Student: The target is protein TonB from Proteus myxofaciens: MGCTHQTTQNTTLEGAINNDNALPLKRPKAIVQPLPGYPVKAYFQKIEGSLNIKFDIDEKGMTQNIRIKESPLIDIFGLEVIKTIEKWRYEPGEPVKDHIVIIEFNMRK
The starting minibinder is: QPPDSYTQIIRLYDPKTVKLPDEDGNEKEYFKMYHNGEIIYVPVDEAEYYDGAYYEPYDYEIEEQ

Tutor: Every structure and binding outcome here is computed, and none is measured.

Student: What is the expected outcome of Arg11→Tyr + Tyr54→Ser, relative to the starting design?

Tutor: Binding is likely impaired, so the starting design remains the baseline. The binder's Tyr11 still touches the target's Glu104 but cannot form arginine's salt bridge. In a binder loop, the small Ser54 gives up tyrosine's packing against the target's Pro39 and Glu80. Either loss could be responsible.

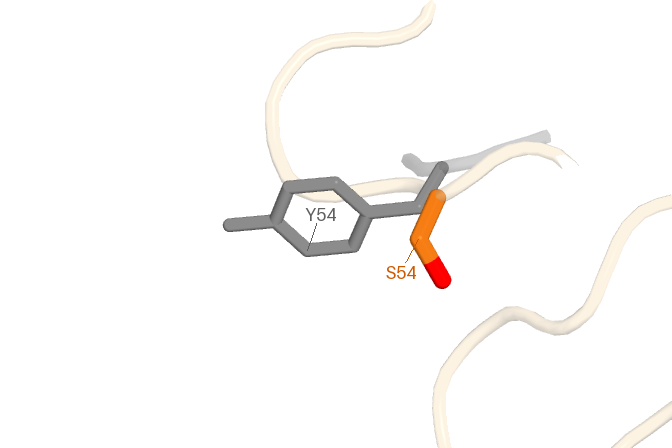
Tyr54→Ser, with the old binder laid onto the new pose, the old side chain gray and the new one orange; target residues, blue in close-ups, are too distant to appear here. Each close-up shows one of several predicted models, with close polar atoms joined by dashes; a bond that most other predictions lack is treated as absent in the text.

Student: How would you rate Ile9→Arg?

Tutor: Neutral for binding, most likely, and the baseline stands. Arg9, on the binder's first strand, keeps isoleucine's contact with the target's Ile102 and adds a salt bridge to its Glu104. The binder's Arg11 already pairs with that glutamate, which may be why another positive charge adds little.

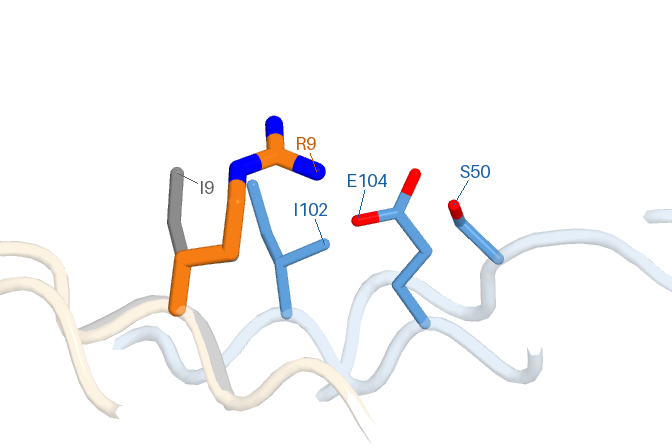
Ile9→Arg, with the target's Ser50, Ile102 and Glu104.

Student: With Asp14→Glu + Phe31→Tyr as the only differences, would binding remain the same?

Tutor: No, it is predicted to increase, and this variant becomes the baseline. The binder's Asp14 only grazes the target, whereas the longer Glu14 lies against the target's Tyr43 and Met107 and forms a backbone hydrogen bond with its Asn106. Binder position 31 stays peripheral with either ring. Glutamate's reach is a plausible explanation, but neither mutation appears alone.

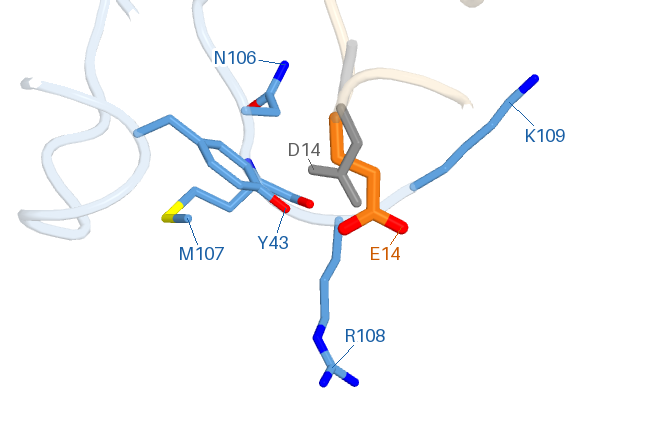
Asp14→Glu, with the target's Tyr43, Asn106, Met107, Arg108 and Lys109.

Student: Tighter or looser binding after Asp51→Pro?

Tutor: Much looser, by prediction, so Asp51 stays. Both versions of this binder loop residue only brush the target's Lys41, so local contacts do not explain the drop. Proline may distort the loop, and it removes a negative charge near that lysine. The binder's Asp4 and Ser5 also lose contact with the target's Lys26.

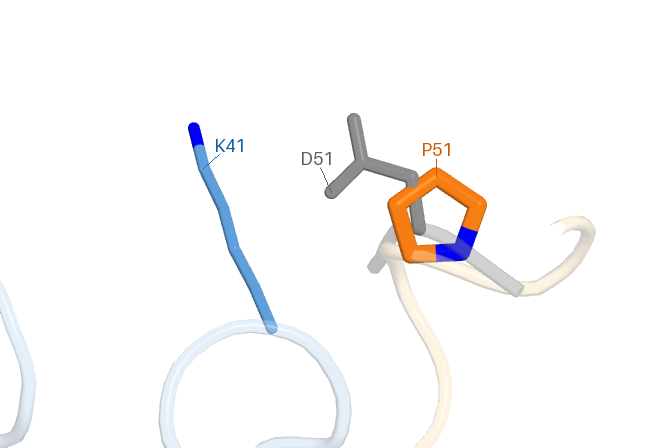
Asp51→Pro, with the target's Lys41.

Student: Would Ser5→Pro compromise the hold on the target?

Tutor: Unlikely; the predicted hold stays about the same, and the baseline is kept. The binder's Ser5 rests on the target's Lys26 and Pro28 and hydrogen bonds to its His99. Proline touches the target's Leu25 instead, while neighboring binder residues find new partners. This N-terminal stretch seems able to trade one arrangement for another.

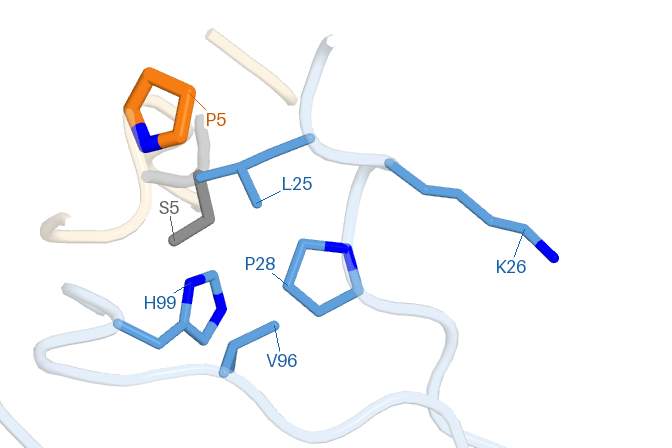
Ser5→Pro, with the target's Leu25, Lys26, Pro28, Val96 and His99.

Student: Is the Leu12→Lys variant a stronger or weaker binder than the baseline?

Tutor: A far weaker one in the predictions, which no longer place it on the target with confidence. The binder's Leu12 nestles among the target's Leu35, Pro36, Ile103 and Phe105, while its backbone pairs with the target's Glu104 and Asn106. Burying a charge in such nonpolar surroundings is probably too costly. Leucine stays.

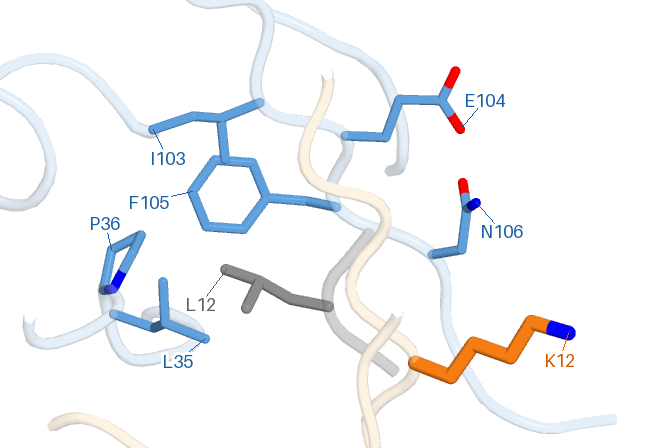
Leu12→Lys, with the target's Leu35, Pro36, Ile103, Phe105 and neighbors.

Student: What should I expect from Asp4→Ser + Gln8→Leu + Tyr34→Ile?

Tutor: Binding is likely much impaired, and none is kept. The binder's Ser4 loses the backbone hydrogen bond to the target's Lys26. Its Leu8 preserves the strand pairing but trades a hydrogen bond with the target's Gln33 for contact with Val101. Its Ile34 loses tyrosine's packing and hydrogen bonds with the target's Gly37 and Glu80. These losses come together, so none can be singled out.

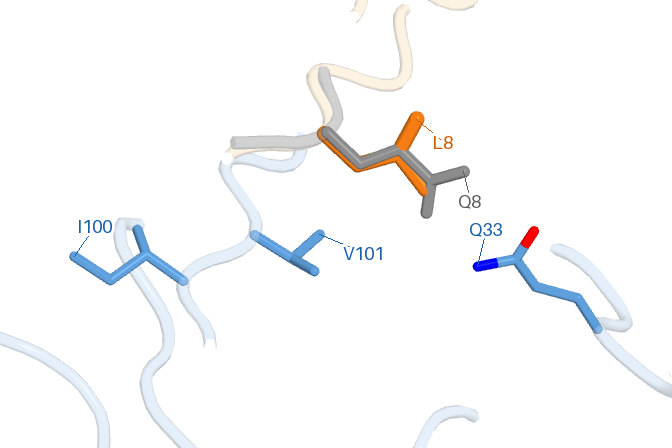
Gln8→Leu, with the target's Gln33, Ile100 and Val101.

Student: How does Glu48→Lys rate?

Tutor: Beneficial, most likely, and it joins the baseline. In the binder's helix, either side chain leans on the target's Phe44. The binder's Ala53 gains packing with the target's Val40, while its Leu12 loses touch with the target's Ile103. Lysine's long hydrocarbon stem and positive tip can suit an aromatic ring, but the contacts do not clearly explain the gain.

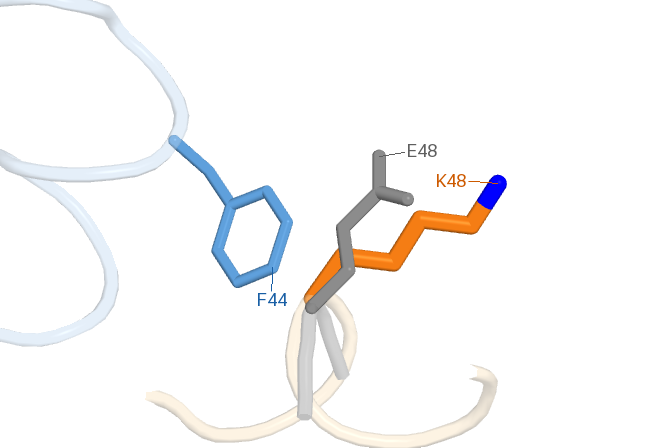
Glu48→Lys, with the target's Phe44.

Student: Would binding remain the same with Arg11→Tyr alone?

Tutor: No, it is predicted to decrease, so Arg11 stays. As in the first variant, the binder's tyrosine touches the target's Glu104 without a salt bridge. Some contacts shift around the target's Arg108 and Lys109 too, but the result suggests that pairing charges matters more here than simply covering the glutamate.

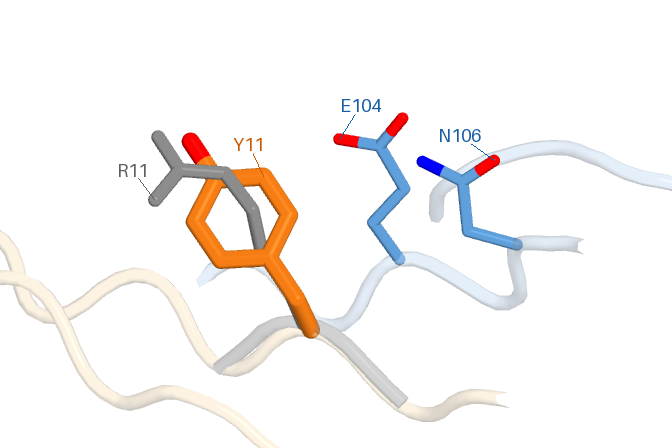
Arg11→Tyr, with the target's Glu104 and Asn106.

Student: Does Met33→Tyr tighten or loosen binding?

Tutor: It is predicted to loosen it greatly, and is dropped. Both side chains, on the binder's third strand, touch the target's Val40, so that contact offers no explanation. Perhaps flexible methionine fits a space that a rigid, bulkier ring cannot.

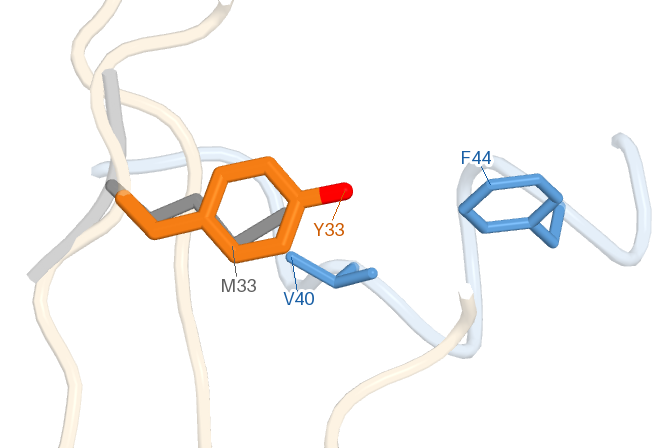
Met33→Tyr, with the target's Val40 and Phe44.

Student: Is Glu64→Tyr likely to compromise the hold?

Tutor: No, the modelled hold is about the same, and the baseline is unchanged. Near the binder's C-terminus, Glu64 lies against the target's Arg27 and forms a salt bridge with it. Tyrosine keeps only the packing. Either this bridge contributes little, or a ring against arginine compensates.

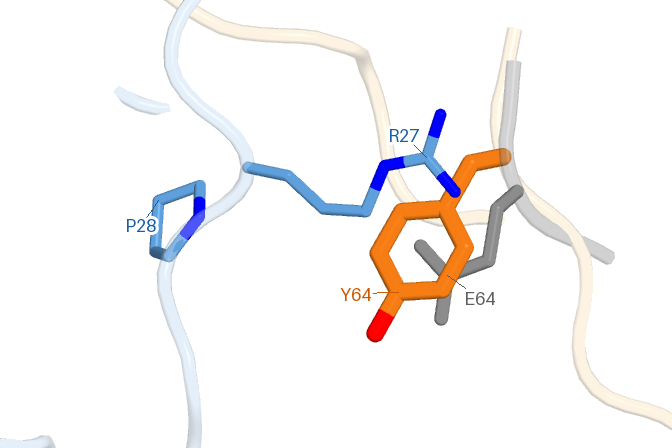
Glu64→Tyr, with the target's Arg27 and Pro28.

Student: Which better describes Pro15→Arg, stronger or weaker?

Tutor: Much weaker, as computed, so Pro15 stays. This proline follows the binder's first strand and rests on the target's Tyr43. Arginine keeps that contact and adds a hydrogen bond to it, while the binder's Ala53 loses its packing on the target's Val40. Proline's compact, rigid shape may be worth more than the added bond.

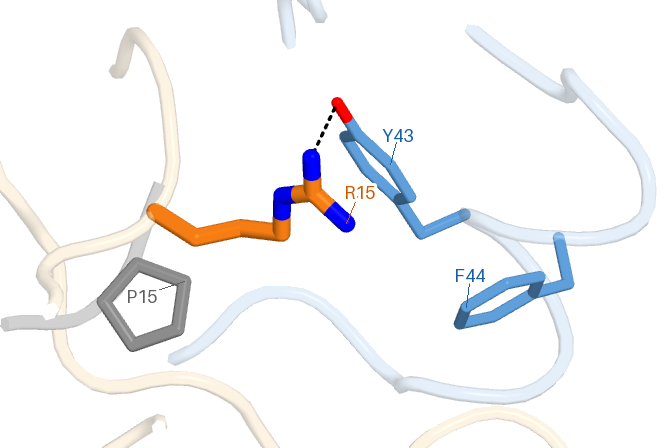
Pro15→Arg, with the target's Tyr43 and Phe44.

Student: What is the expected outcome of Tyr55→Phe?

Tutor: Binding is likely improved, making this the baseline. The binder's Phe55 keeps the backbone hydrogen bond to the target's Tyr38 and the packing against its Tyr38, Val40 and Tyr43. It also reaches the target's Phe44, as does the binder's Tyr31 now. Removing the hydroxyl probably lets the ring settle better into this largely nonpolar patch.

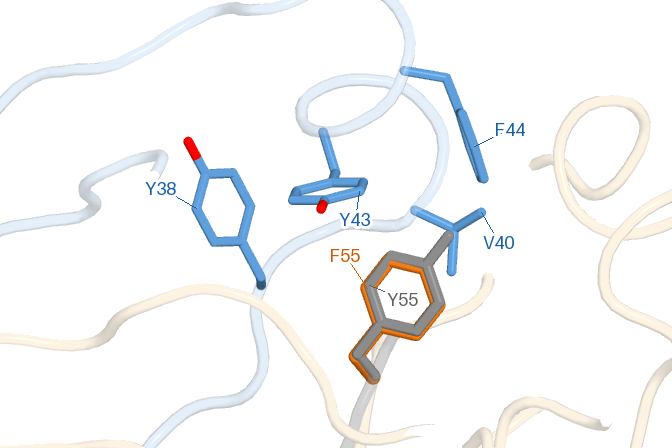
Tyr55→Phe, with the target's Tyr38, Val40, Tyr43 and Phe44.

Student: How would you rate Gln8→Glu + Asp51→His + Tyr54→Leu?

Tutor: Very harmful, most likely, so the baseline stands. The binder's Glu8 keeps glutamine's hydrogen bonds, and its Leu54 keeps tyrosine's contacts with the target's Gly37, Pro39 and Glu80. In this baseline, the binder's Asp51 forms a salt bridge with the target's Lys41, which histidine loses. That would fit the proline result at 51, though the other mutations may contribute.

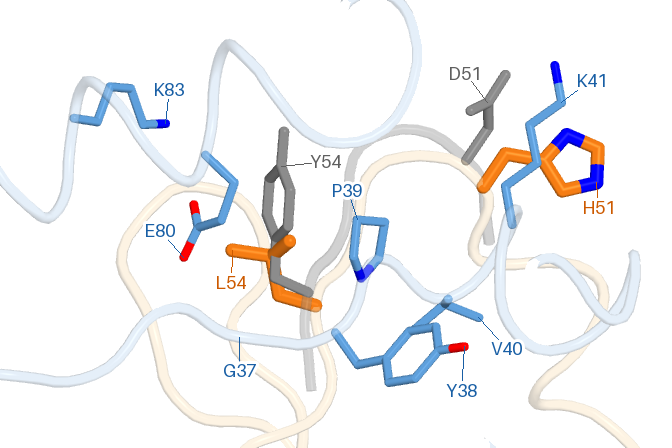
Tyr54→Leu and Asp51→His, with target residues including Gly37, Pro39, Lys41 and Glu80.

Student: If Arg11→Phe were the only difference, would binding remain the same?

Tutor: No, it is predicted to fall sharply, and Arg11 is kept. The salt bridge to the target's Glu104 disappears and the pose shifts. The binder's Phe11 moves onto the target's Leu35, Pro36 and Ile103, taking backbone partners that belonged to the binder's Leu12. The strand appears to slip out of register, perhaps drawn by the ring's preference for nonpolar surroundings.

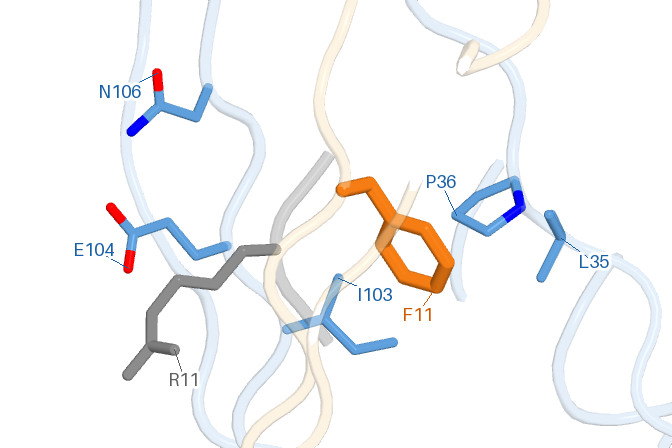
Arg11→Phe, with the target's Leu35, Pro36, Ile103, Glu104 and Asn106.

Student: Tighter or looser after Tyr6→Ser?

Tutor: Neither, really, in the predictions, so Tyr6 stays. This binder ring spreads over the target's loop from Leu25 to Pro28, whereas serine makes just a backbone hydrogen bond with the target's Lys26. Extensive as it looks, that packing apparently contributes little.

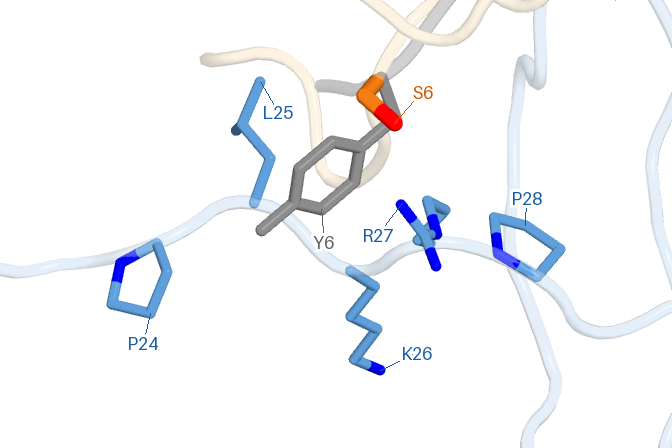
Tyr6→Ser, with the target's Pro24 through Pro28.

Student: Would Ile10→Leu + Leu12→Ile + Tyr54→Lys compromise the hold?

Tutor: Unlikely; the hold is predicted to tighten, and all are kept. The binder's Leu10 stays on the target's Trp88 and exchanges its Leu35 for Ile103. The binder's Ile12 also leaves Leu35 but keeps the target's Pro36 and Phe105. Both remain hydrophobic and preserve the strand pairing. The binder's Lys54 gives up the target's Pro39 but forms a salt bridge with its Glu80, despite the like charge of its Lys87 nearby. Repacking, the new bridge or both could account for the gain.

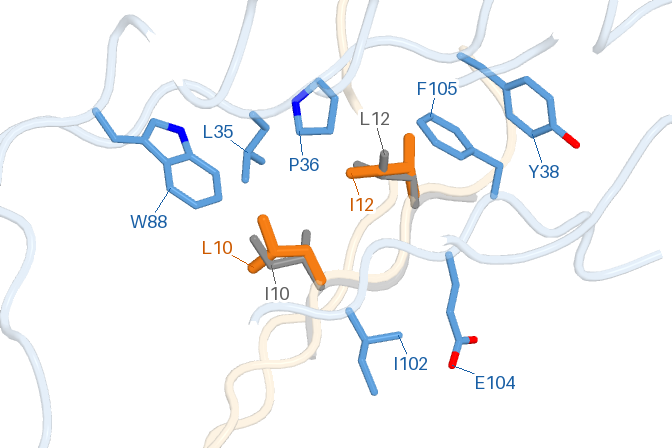
Ile10→Leu and Leu12→Ile, with target residues including Leu35, Pro36, Trp88 and Phe105.

Student: Which design is best overall?

Tutor: That last variant, which has a confidently predicted interface and is expected to bind far better than the starting design. It carries Ile10→Leu + Leu12→Ile + Asp14→Glu + Phe31→Tyr + Glu48→Lys + Tyr54→Lys + Tyr55→Phe.
Its sequence is: QPPDSYTQILRIYEPKTVKLPDEDGNEKEYYKMYHNGEIIYVPVDEAKYYDGAKFEPYDYEIEEQ

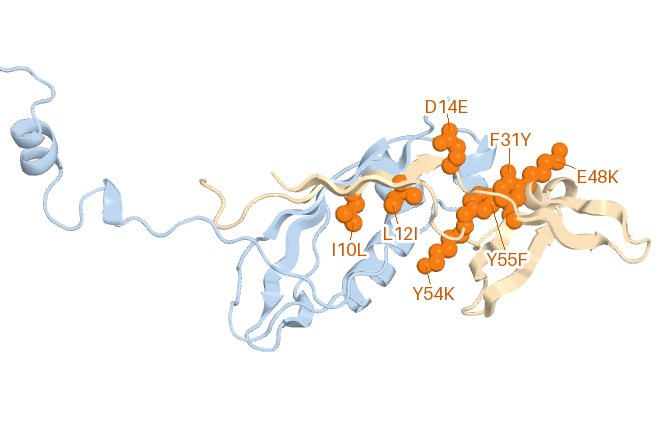
The final complex, with the target pale blue, the binder pale orange and side chains that differ from the start as orange spheres.

Student: What does this target want from a binder?

Tutor: The predictions favor a strand that pairs backbone to backbone with the target's Ile100 through Asn106. Along it, binder positions 10 and 12 suit branched hydrophobic side chains facing the target's Trp88, Ile103, Pro36 and Phe105. Between them, position 11 favors arginine against the target's Glu104.

They also favor covering the target's Val40, Tyr43 and Phe44 with the binder's Phe55, Met33, Pro15 and Lys48. Nearby, the binder's Asp51 complements the target's Lys41. The binder's Glu14, on the target's Tyr43, and Lys54, paired with its Glu80, look useful, though each arrives alongside other mutations. Binder positions 5, 6, 9 and 64 tolerate the changes tried.

The predictions argue against lysine at binder position 12, aromatic rings at 11, tyrosine at 33, arginine at 15 and proline at 51. An added hydrogen bond or salt bridge does not by itself improve predicted binding; how the side chain fits its surroundings seems to matter more.